# Side-chain swaps in a minibinder against an acyl-CoA thioesterase

The target was an acyl-CoA thioesterase from a Chloroflexota bacterium.

Target sequence: MTIEKSKFFTQLRVRFAETDLQGHVFFGNYLIYFDEALTQYQHAIGVTFQDLLNAGVDMFYIRSECEYKSRAFFEDVLNVHARVGSIGNSSITFEFAAIKAHNDELVATGKIVAVIIDPQTKKPTRVPEAFRDAIAKYENQNS

Starting binder sequence: SEPFAKYRLRIPIEDPDKPPQLVVIIFDPDDPDYKGKTLDEAIELHRADAEAHGVRVRIEPERLD

Here is the predicted structure of the unmutated complex.
């Protein structure tokens, strides 16, 4: 089993503006793809960023990483997989893989480390139980 | 010591409006993407790509083996 494929993915088509002079996706754009996939993951599990704010907490990314494995080109369709790799007391590590839909070729992997913040104190606070429960429910269900 | 060593190219992206972002690209001299390129040429290729996208980077090679 590899972490490249997860239960959740979102699909996108590479646009011309996202490619570089060599005809493939500029490496910086994978971070944007992962950010979008995280947003859609939260929608899928039913705990959006706004839901967190309404519950009295905020979420900030403290680090994003991308490892570039191979090339994707204009018009390629990518399945961008996302999952939760770990949950600490106040932090969540999301893991990603961008995979070509046609042939399952791994293009990039990534991580986003997010921290839950109390907006009043600006200090890290516990990941809400509702968020933990939504993640556990989603990741434990068969597709 | 090995002339065909693999490297992790660490590319920190500095943006004062965003948290730290790191891109890692594997330089493998046997990879068709790098056919005939030295480490320094691959670094310059990626630096030039970043510059074309308005991103100034300092690429930090790290030997993998």

All structures and changes in binding described here were predicted by computation, and none was measured.

## The binder's loops and strands

The first design changed binder proline 32 to glutamate, a swap predicted to be neutral for binding to the target. The starting binder, which served as the parent, could not be placed reliably on the target, so the proline in this loop had no known partner. The glutamate added a negative charge but formed no consistent contact, and it was not kept.

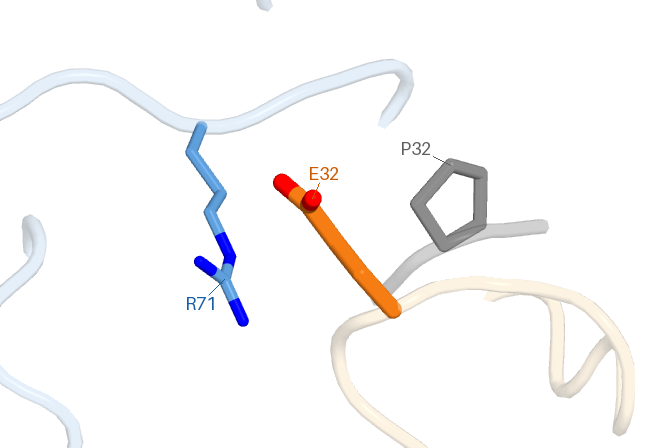
Proline 32 to glutamate is shown with target Arg71, with the old side chain in gray, the new one in orange and target residues in blue. In every panel, a dashed line is a polar contact in that particular model; the text goes by what most predictions agree on, which may be fewer bonds.

With leucine 22 changed to isoleucine and isoleucine 25 to serine, the modelled complex was about as strong as before. Both positions lay on the binder's second strand. One swap moved the branch point of a hydrophobic side chain, while the other introduced a small polar one. The binding mode was uncertain both before and after, so little could be learned about either position, and the parent was retained.

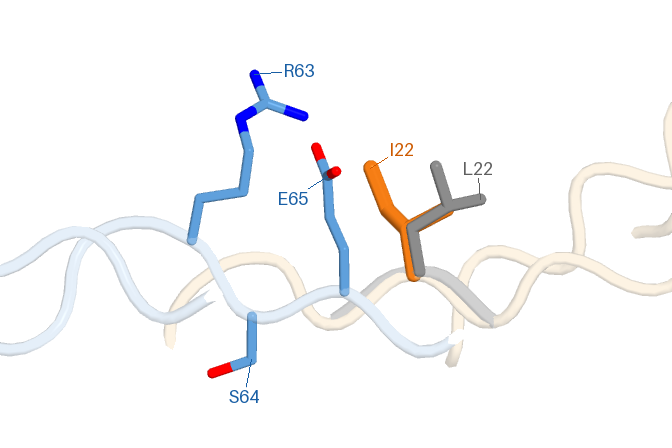
Leucine 22 to isoleucine is shown with target Arg63, Ser64 and Glu65.

Changing proline 20 to alanine was expected to leave the complex with the target essentially unchanged. Removing the proline ring would ordinarily loosen the backbone of this loop, which led into the second strand. The binder still had no well-defined position on the target, and the swap was set aside.

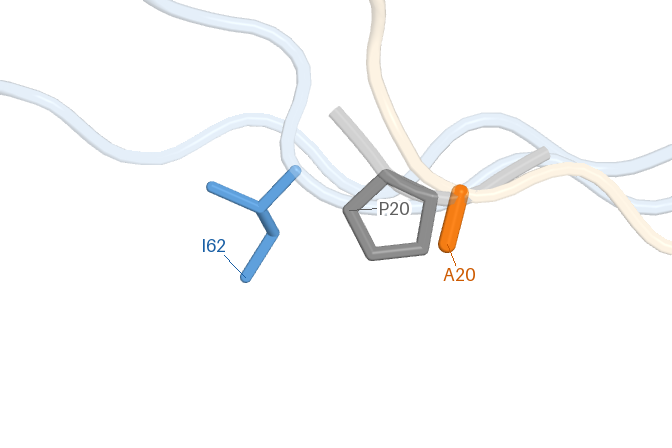
Proline 20 to alanine is shown with target Ile62.

Given the swap of isoleucine 13 to leucine, predicted binding to the target rose. Where the parent's placement had been uncertain, this design settled into a defined one, with Leu13 reaching from a binder loop to graze Phe27, Gly28 and Leu31 on a target helix. Leucine branches farther from the backbone than isoleucine and may have fitted this nonpolar patch more easily, although such light contact hardly explained the whole gain. This design became the parent.

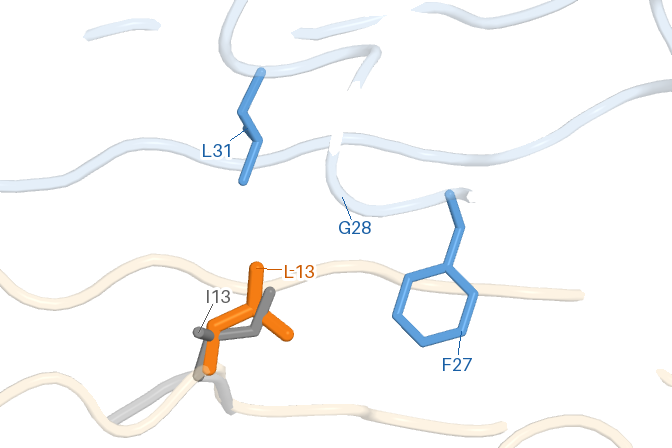
Isoleucine 13 to leucine is shown with target Phe27, Gly28 and Leu31.

The design that changed tyrosine 7 to arginine was predicted to associate with the target far less readily than the parent. Tyr7, on the binder's first strand, had made no lasting contact with the target, yet with arginine the complex could no longer be modelled with confidence. The contacts did not account for this. The aromatic ring may have supported the binder's own fold in a way that a flexible, charged side chain could not. Tyr7 was retained.

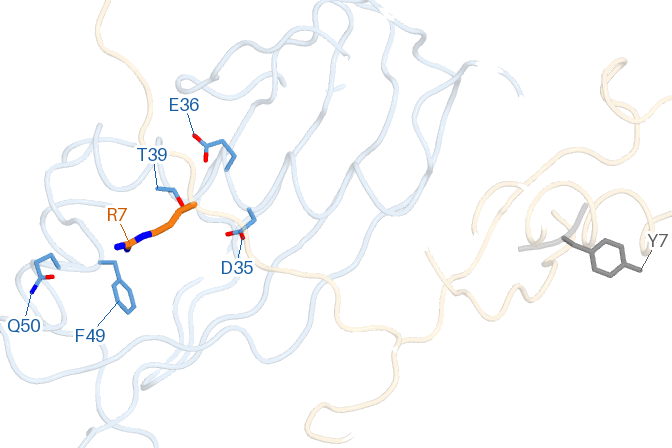
Tyrosine 7 to arginine is shown with target Asp35, Glu36, Thr39, Phe49 and Gln50, with the variant laid onto the parent's pose.

In silico, changing valine 23 to alanine lowered affinity for the target. Val23 projected from the second strand and rested against target Phe27, whereas the alanine design had no reliable binding mode. Alanine lacks the two methyl groups with which valine could cover the aromatic ring, and it is also less inclined to form a strand. Either loss could have contributed, and the parent kept its valine.

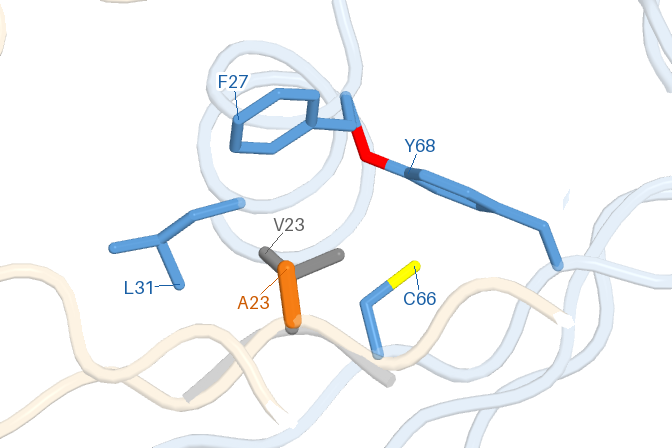
Valine 23 to alanine is shown with target Phe27, Leu31, Cys66 and Tyr68.

For predicted binding, the swap of proline 20 to phenylalanine was neutral. In the parent, the backbone of Pro20 was hydrogen-bonded to the backbone of target Ser64. Phe20 preserved that bond and also laid its ring against target Arg63, but the extra contact brought no clear benefit. Together with the earlier alanine result, this suggested that the side chain at position 20 mattered little. Proline stayed.

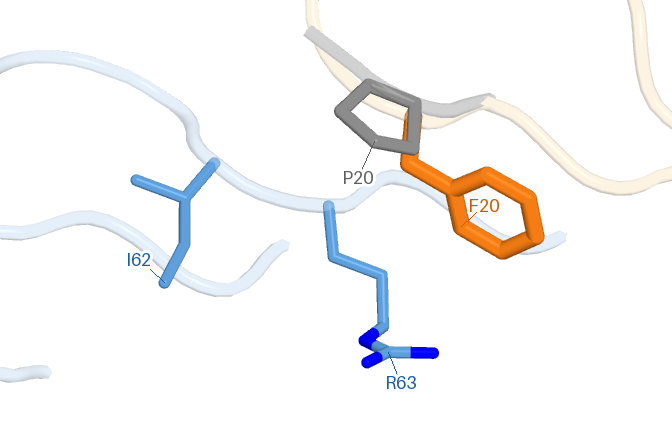
Proline 20 to phenylalanine is shown with target Ile62 and Arg63.

Owing to the swap of valine 24 to alanine, the modelled complex weakened. Val24 had formed backbone hydrogen bonds with target Cys66 and Tyr68, pairing the binder's second strand with a target strand, while its side chain lay against target Glu67. With alanine, the binder's placement became uncertain. Alanine has the same backbone groups, so the likelier causes were its weaker preference for an extended conformation and its smaller contact surface. The swap was discarded.

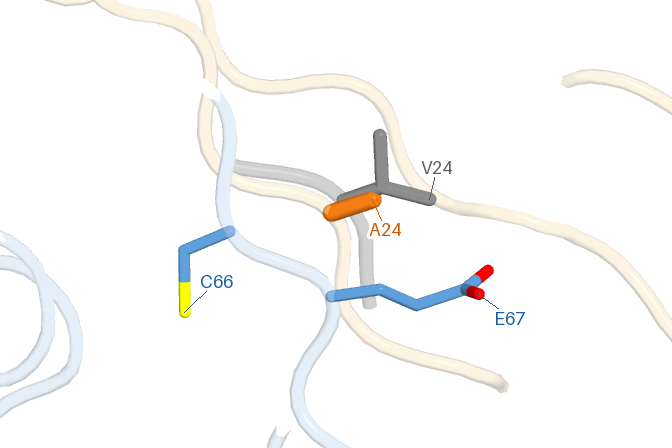
Valine 24 to alanine is shown with target Cys66 and Glu67.

## The binder's helix and the paired strands

Changing leucine 45 to isoleucine was expected to leave the strength of the complex much as it was. Leu45, on the binder's helix, leaned against Gln22 in a target loop, and isoleucine did the same. The two side chains are equal in size and similar in hydrophobicity, and this contact with a polar residue apparently did not distinguish their shapes. The parent was unchanged.

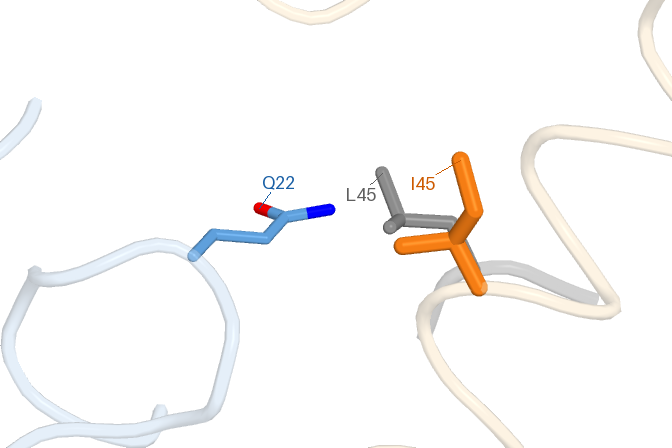
Leucine 45 to isoleucine is shown with target Gln22.

Predicted binding dropped when alanine 50 was changed to valine. The methyl group of Ala50 had sat against target Phe26, and the valine design could not be positioned with any certainty. A residue that holds a helix close to an aromatic ring may have little room to grow. Valine is also less favorable in a helix than alanine, so crowding and local strain were both plausible. Alanine was retained.

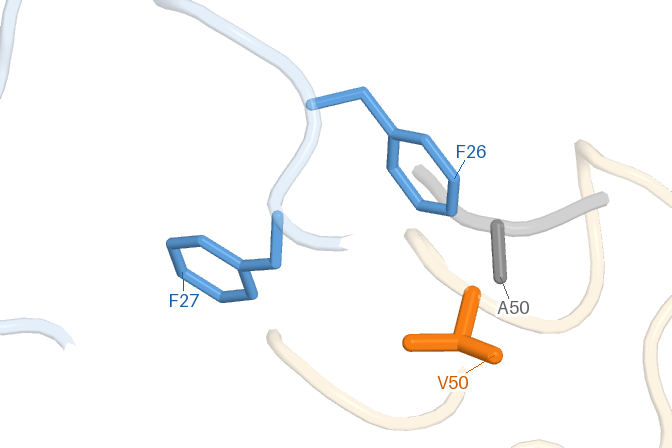
Alanine 50 to valine is shown with target Phe26 and Phe27.

A design with valine 24 changed to isoleucine was computed to associate about as readily as the parent. Ile24 maintained the backbone hydrogen bonds to target Cys66 and Tyr68 and the side-chain contact with Glu67. Like valine, and unlike alanine, isoleucine branches at the beta carbon, a shape well suited to strands. That shared feature probably preserved the pairing, but the additional carbon offered no evident advantage and Val24 remained.

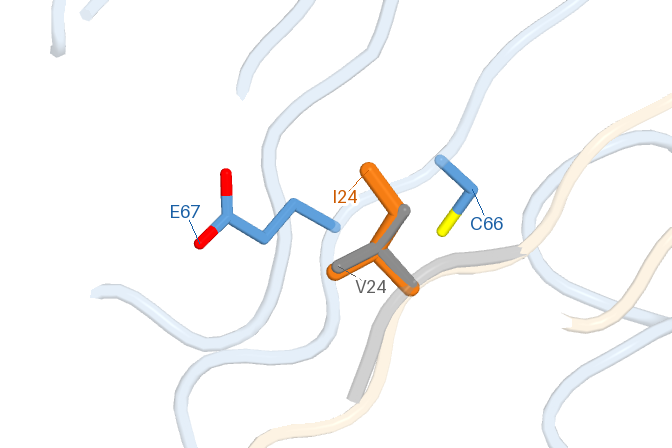
Valine 24 to isoleucine is shown with target Cys66 and Glu67.

In the models, the swap of leucine 45 to histidine did not appreciably alter affinity. Leucine's contact with target Gln22 gave way to a glancing approach of the histidine ring to target Gln22 and His24. Since both an aliphatic isomer and a polar ring were tolerated, position 45 appeared to be a permissive part of the interface. The histidine was not carried forward.

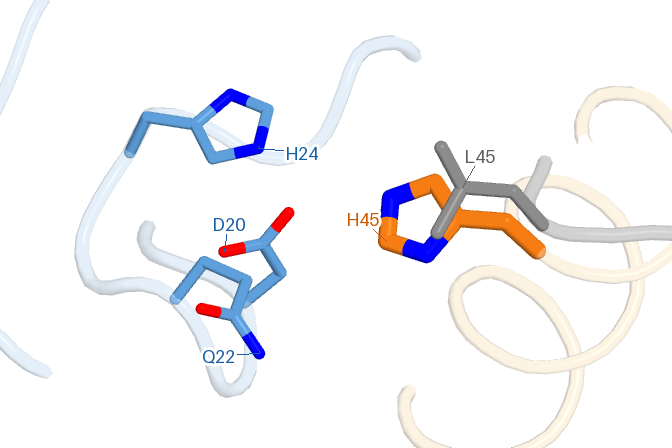
Leucine 45 to histidine is shown with target Asp20, Gln22 and His24.

Changing leucine 22 to glutamine together with alanine 52 to valine was predicted to be beneficial for binding. Binder Gln22 kept the leucine's backbone hydrogen bonds to target Ser64 and Cys66 and its contact with Glu65, while placing a polar amide beside that acidic residue. On the helix, Val52 met target Leu21 as alanine had, but with a larger hydrophobic side chain. Elsewhere, binder Leu13 settled more firmly against target Leu31, and binder Val23 gained contact with target Leu31 and Cys66.

These changes suggested a closer fit around the target's hydrophobic patch. Neither swap was tested alone, so the gain could not be assigned to one of them, and both passed into the new parent.

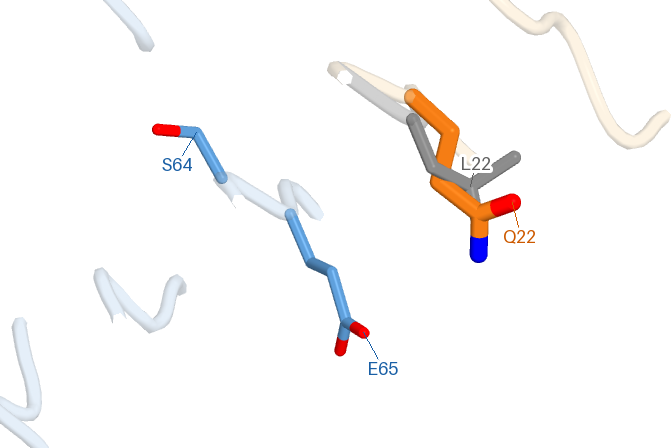
Leucine 22 to glutamine, made together with alanine 52 to valine, is shown with target Ser64 and Glu65.

When alanine 50 to valine was tried on this parent, the modelled complex weakened sharply. Ala50 had again been in contact with target Phe26, and valine again left the binder without a dependable placement. A loss in both backgrounds supported the inference that this helical position needed a small side chain. The swap was dropped.

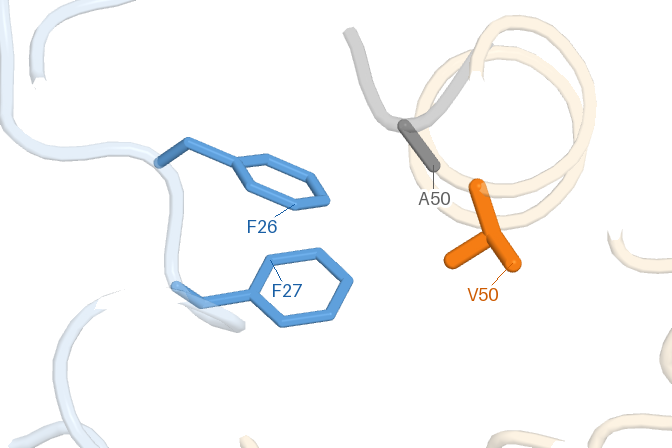
Alanine 50 to valine is shown with target Phe26 and Phe27.

The paired swaps of valine 23 to phenylalanine and leucine 45 to phenylalanine were expected to weaken the complex greatly. Val23 had nestled among target Phe27, Leu31 and Cys66, and Leu45 had touched target Gln22. With both rings present, no trustworthy arrangement of the complex emerged. Crowding at position 23 was a reasonable suspicion, given its close neighbors and the tolerance seen at position 45, but the design did not separate the two effects. Neither swap was kept.

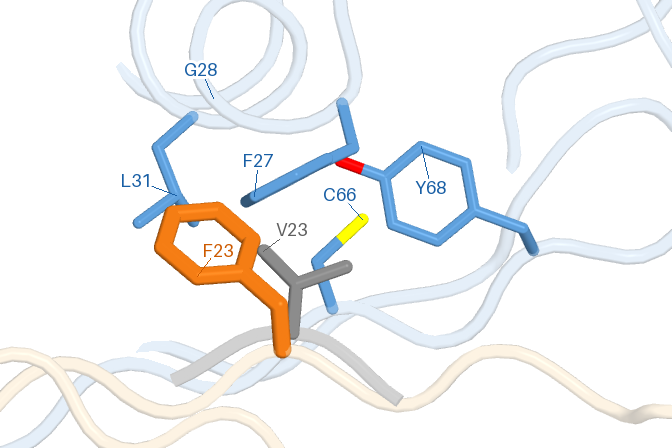
Valine 23 to phenylalanine, made together with leucine 45 to phenylalanine, is shown with target Phe27, Gly28, Leu31, Cys66 and Tyr68.

With valine 24 changed to tyrosine, computed binding to the target fell. Tyr24 retained the backbone bonds to target Cys66 and Tyr68 and the contact with Glu67, and it also reached Glu65. However, binder Leu13 lost its hold on target Leu31, and binder Val23 drew away from target Leu31 and Cys66. The large ring may have shifted the strand, gaining contact with an acidic surface at the expense of hydrophobic contacts nearby. Of the residues tried here, only the compact, branched valine and isoleucine seemed well suited, and valine stayed.

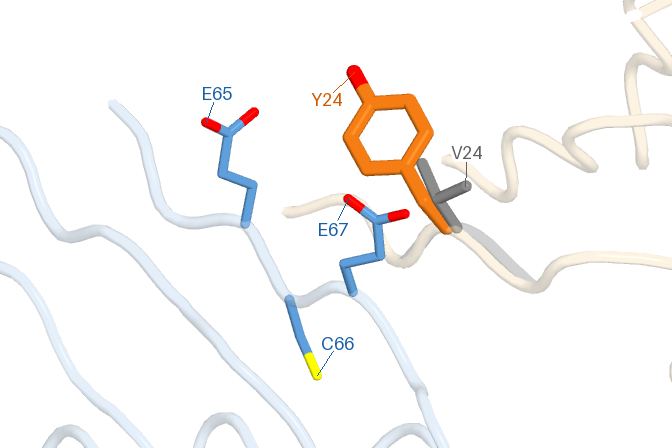
Valine 24 to tyrosine is shown with target Glu65, Cys66 and Glu67.

## Around target Asp20 and Arg71

The design that changed valine 52 to methionine was predicted to associate more readily than the parent. Val52 had touched only target Leu21, whereas Met52 lay against both Asp20 and Leu21. Its longer, flexible side chain probably followed this target loop more closely, and methionine is also better suited to a helix than valine. The predicted gain came even though binder Leu13 lost its contact with target Leu31. This design became the parent.

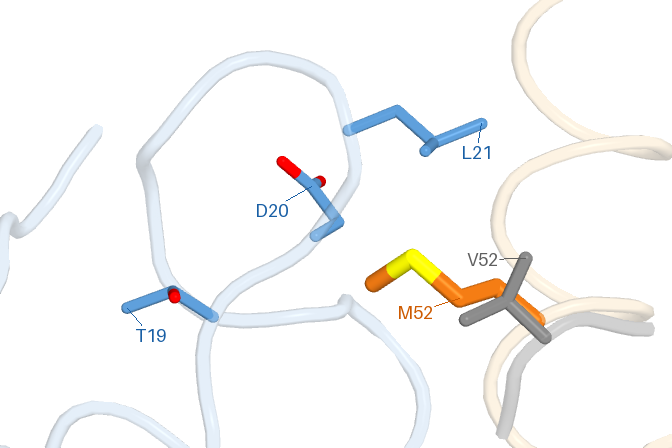
Valine 52 to methionine is shown with target Thr19, Asp20 and Leu21.

In silico, the swap of aspartate 49 to asparagine raised affinity by a large margin. Asp49, on the binder's helix, had contacted target Asp20 and Phe26 and hydrogen-bonded to target Gln22, but its negative charge lay close to that of Asp20. Asn49 gave up the bond to Gln22 and instead hydrogen-bonded to Asp20 and to the backbone of target Leu21. It stayed against Asp20 and Phe26 and also came to rest on Leu21.

Asparagine is nearly the same size as aspartate, but it is uncharged and its amide can donate hydrogen bonds. The gain therefore most likely came from turning a repulsive pair into a complementary one with little change in shape. Asn49 was carried forward.

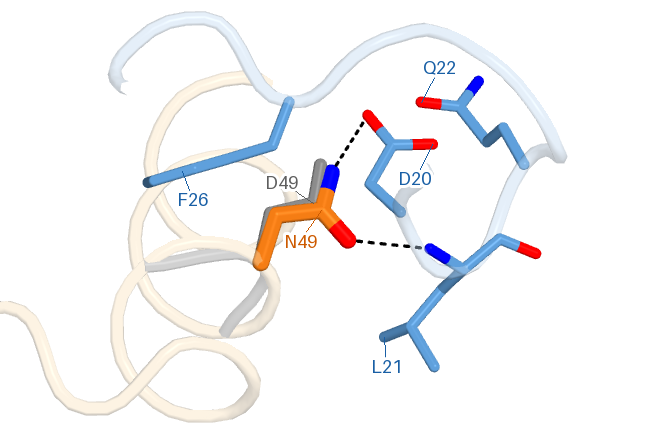
Aspartate 49 to asparagine is shown with target Asp20, Leu21, Gln22 and Phe26.

On the resulting parent, proline 32 to glutamate was again predicted to be neutral for binding. Pro32 had no persistent partner on the target, and Glu32 only brushed target Arg71. The charges were complementary, but so slight an encounter from a loop probably contributed little, particularly as binder Asp33 already formed a salt bridge with that arginine in the parent. Proline was retained.

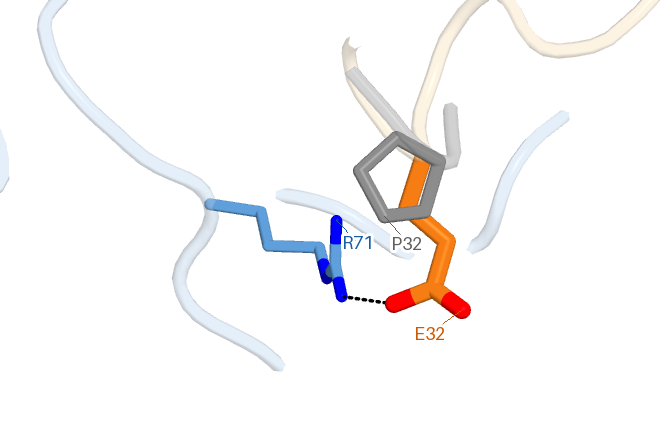
Proline 32 to glutamate is shown with target Arg71.

## The interface as a whole

The best design differed from the start by isoleucine 13 to leucine, leucine 22 to glutamine, aspartate 49 to asparagine and alanine 52 to methionine, the last by way of valine. It was predicted to bind far better than the starting binder, and its interface was modelled with confidence.

Final binder sequence: SEPFAKYRLRIPLEDPDKPPQQVVIIFDPDDPDYKGKTLDEAIELHRANAEMHGVRVRIEPERLD

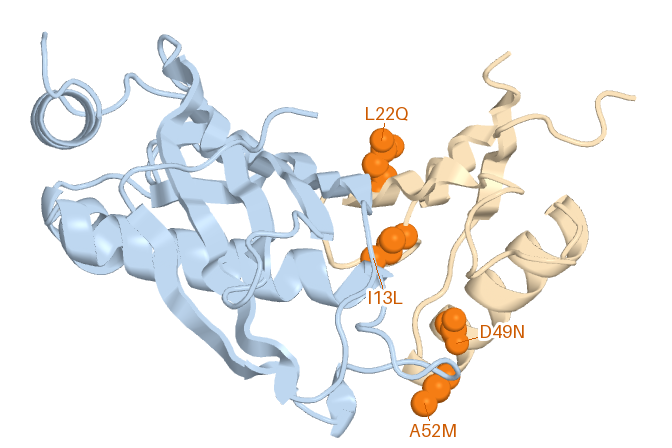
The whole final complex is shown with the target in pale blue, the binder in pale orange and the side chains that differ from the start as orange spheres.

The predictions favored a binder that paired a strand with the target's, joining the backbone of binder positions 20, 22 and 24 to target Ser64, Cys66 and Tyr68. Position 24 preferred valine or isoleucine, while position 22, beside target Glu65, accommodated polar glutamine. Next to this pairing, target Phe27 and Leu31 called for nonpolar cover. Binder Val23 touched both, with Ile11, Ile25 and His46 also meeting Phe27 and Gln21 meeting Leu31. Leucine was favored over isoleucine at position 13, although it was not a firm contact in the final model.

On the binder's helix, the models favored a neutral hydrogen-bond donor at position 49 facing target Asp20, a long hydrophobic side chain at 52 along target Asp20 and Leu21, and a small alanine at 50 against target Phe26. Binder His53 and Val55 added further contact with Phe26, and Asp33 paired with target Arg71. The side chains at binder positions 20, 32 and 45 appeared to offer little leverage.

The predictions argued against a negative charge beside target Asp20, valine at position 50, alanine at 23 or 24, tyrosine at 24, and phenylalanines at 23 and 45 together. They also favored preserving binder Tyr7, even though it made no lasting contact with the target.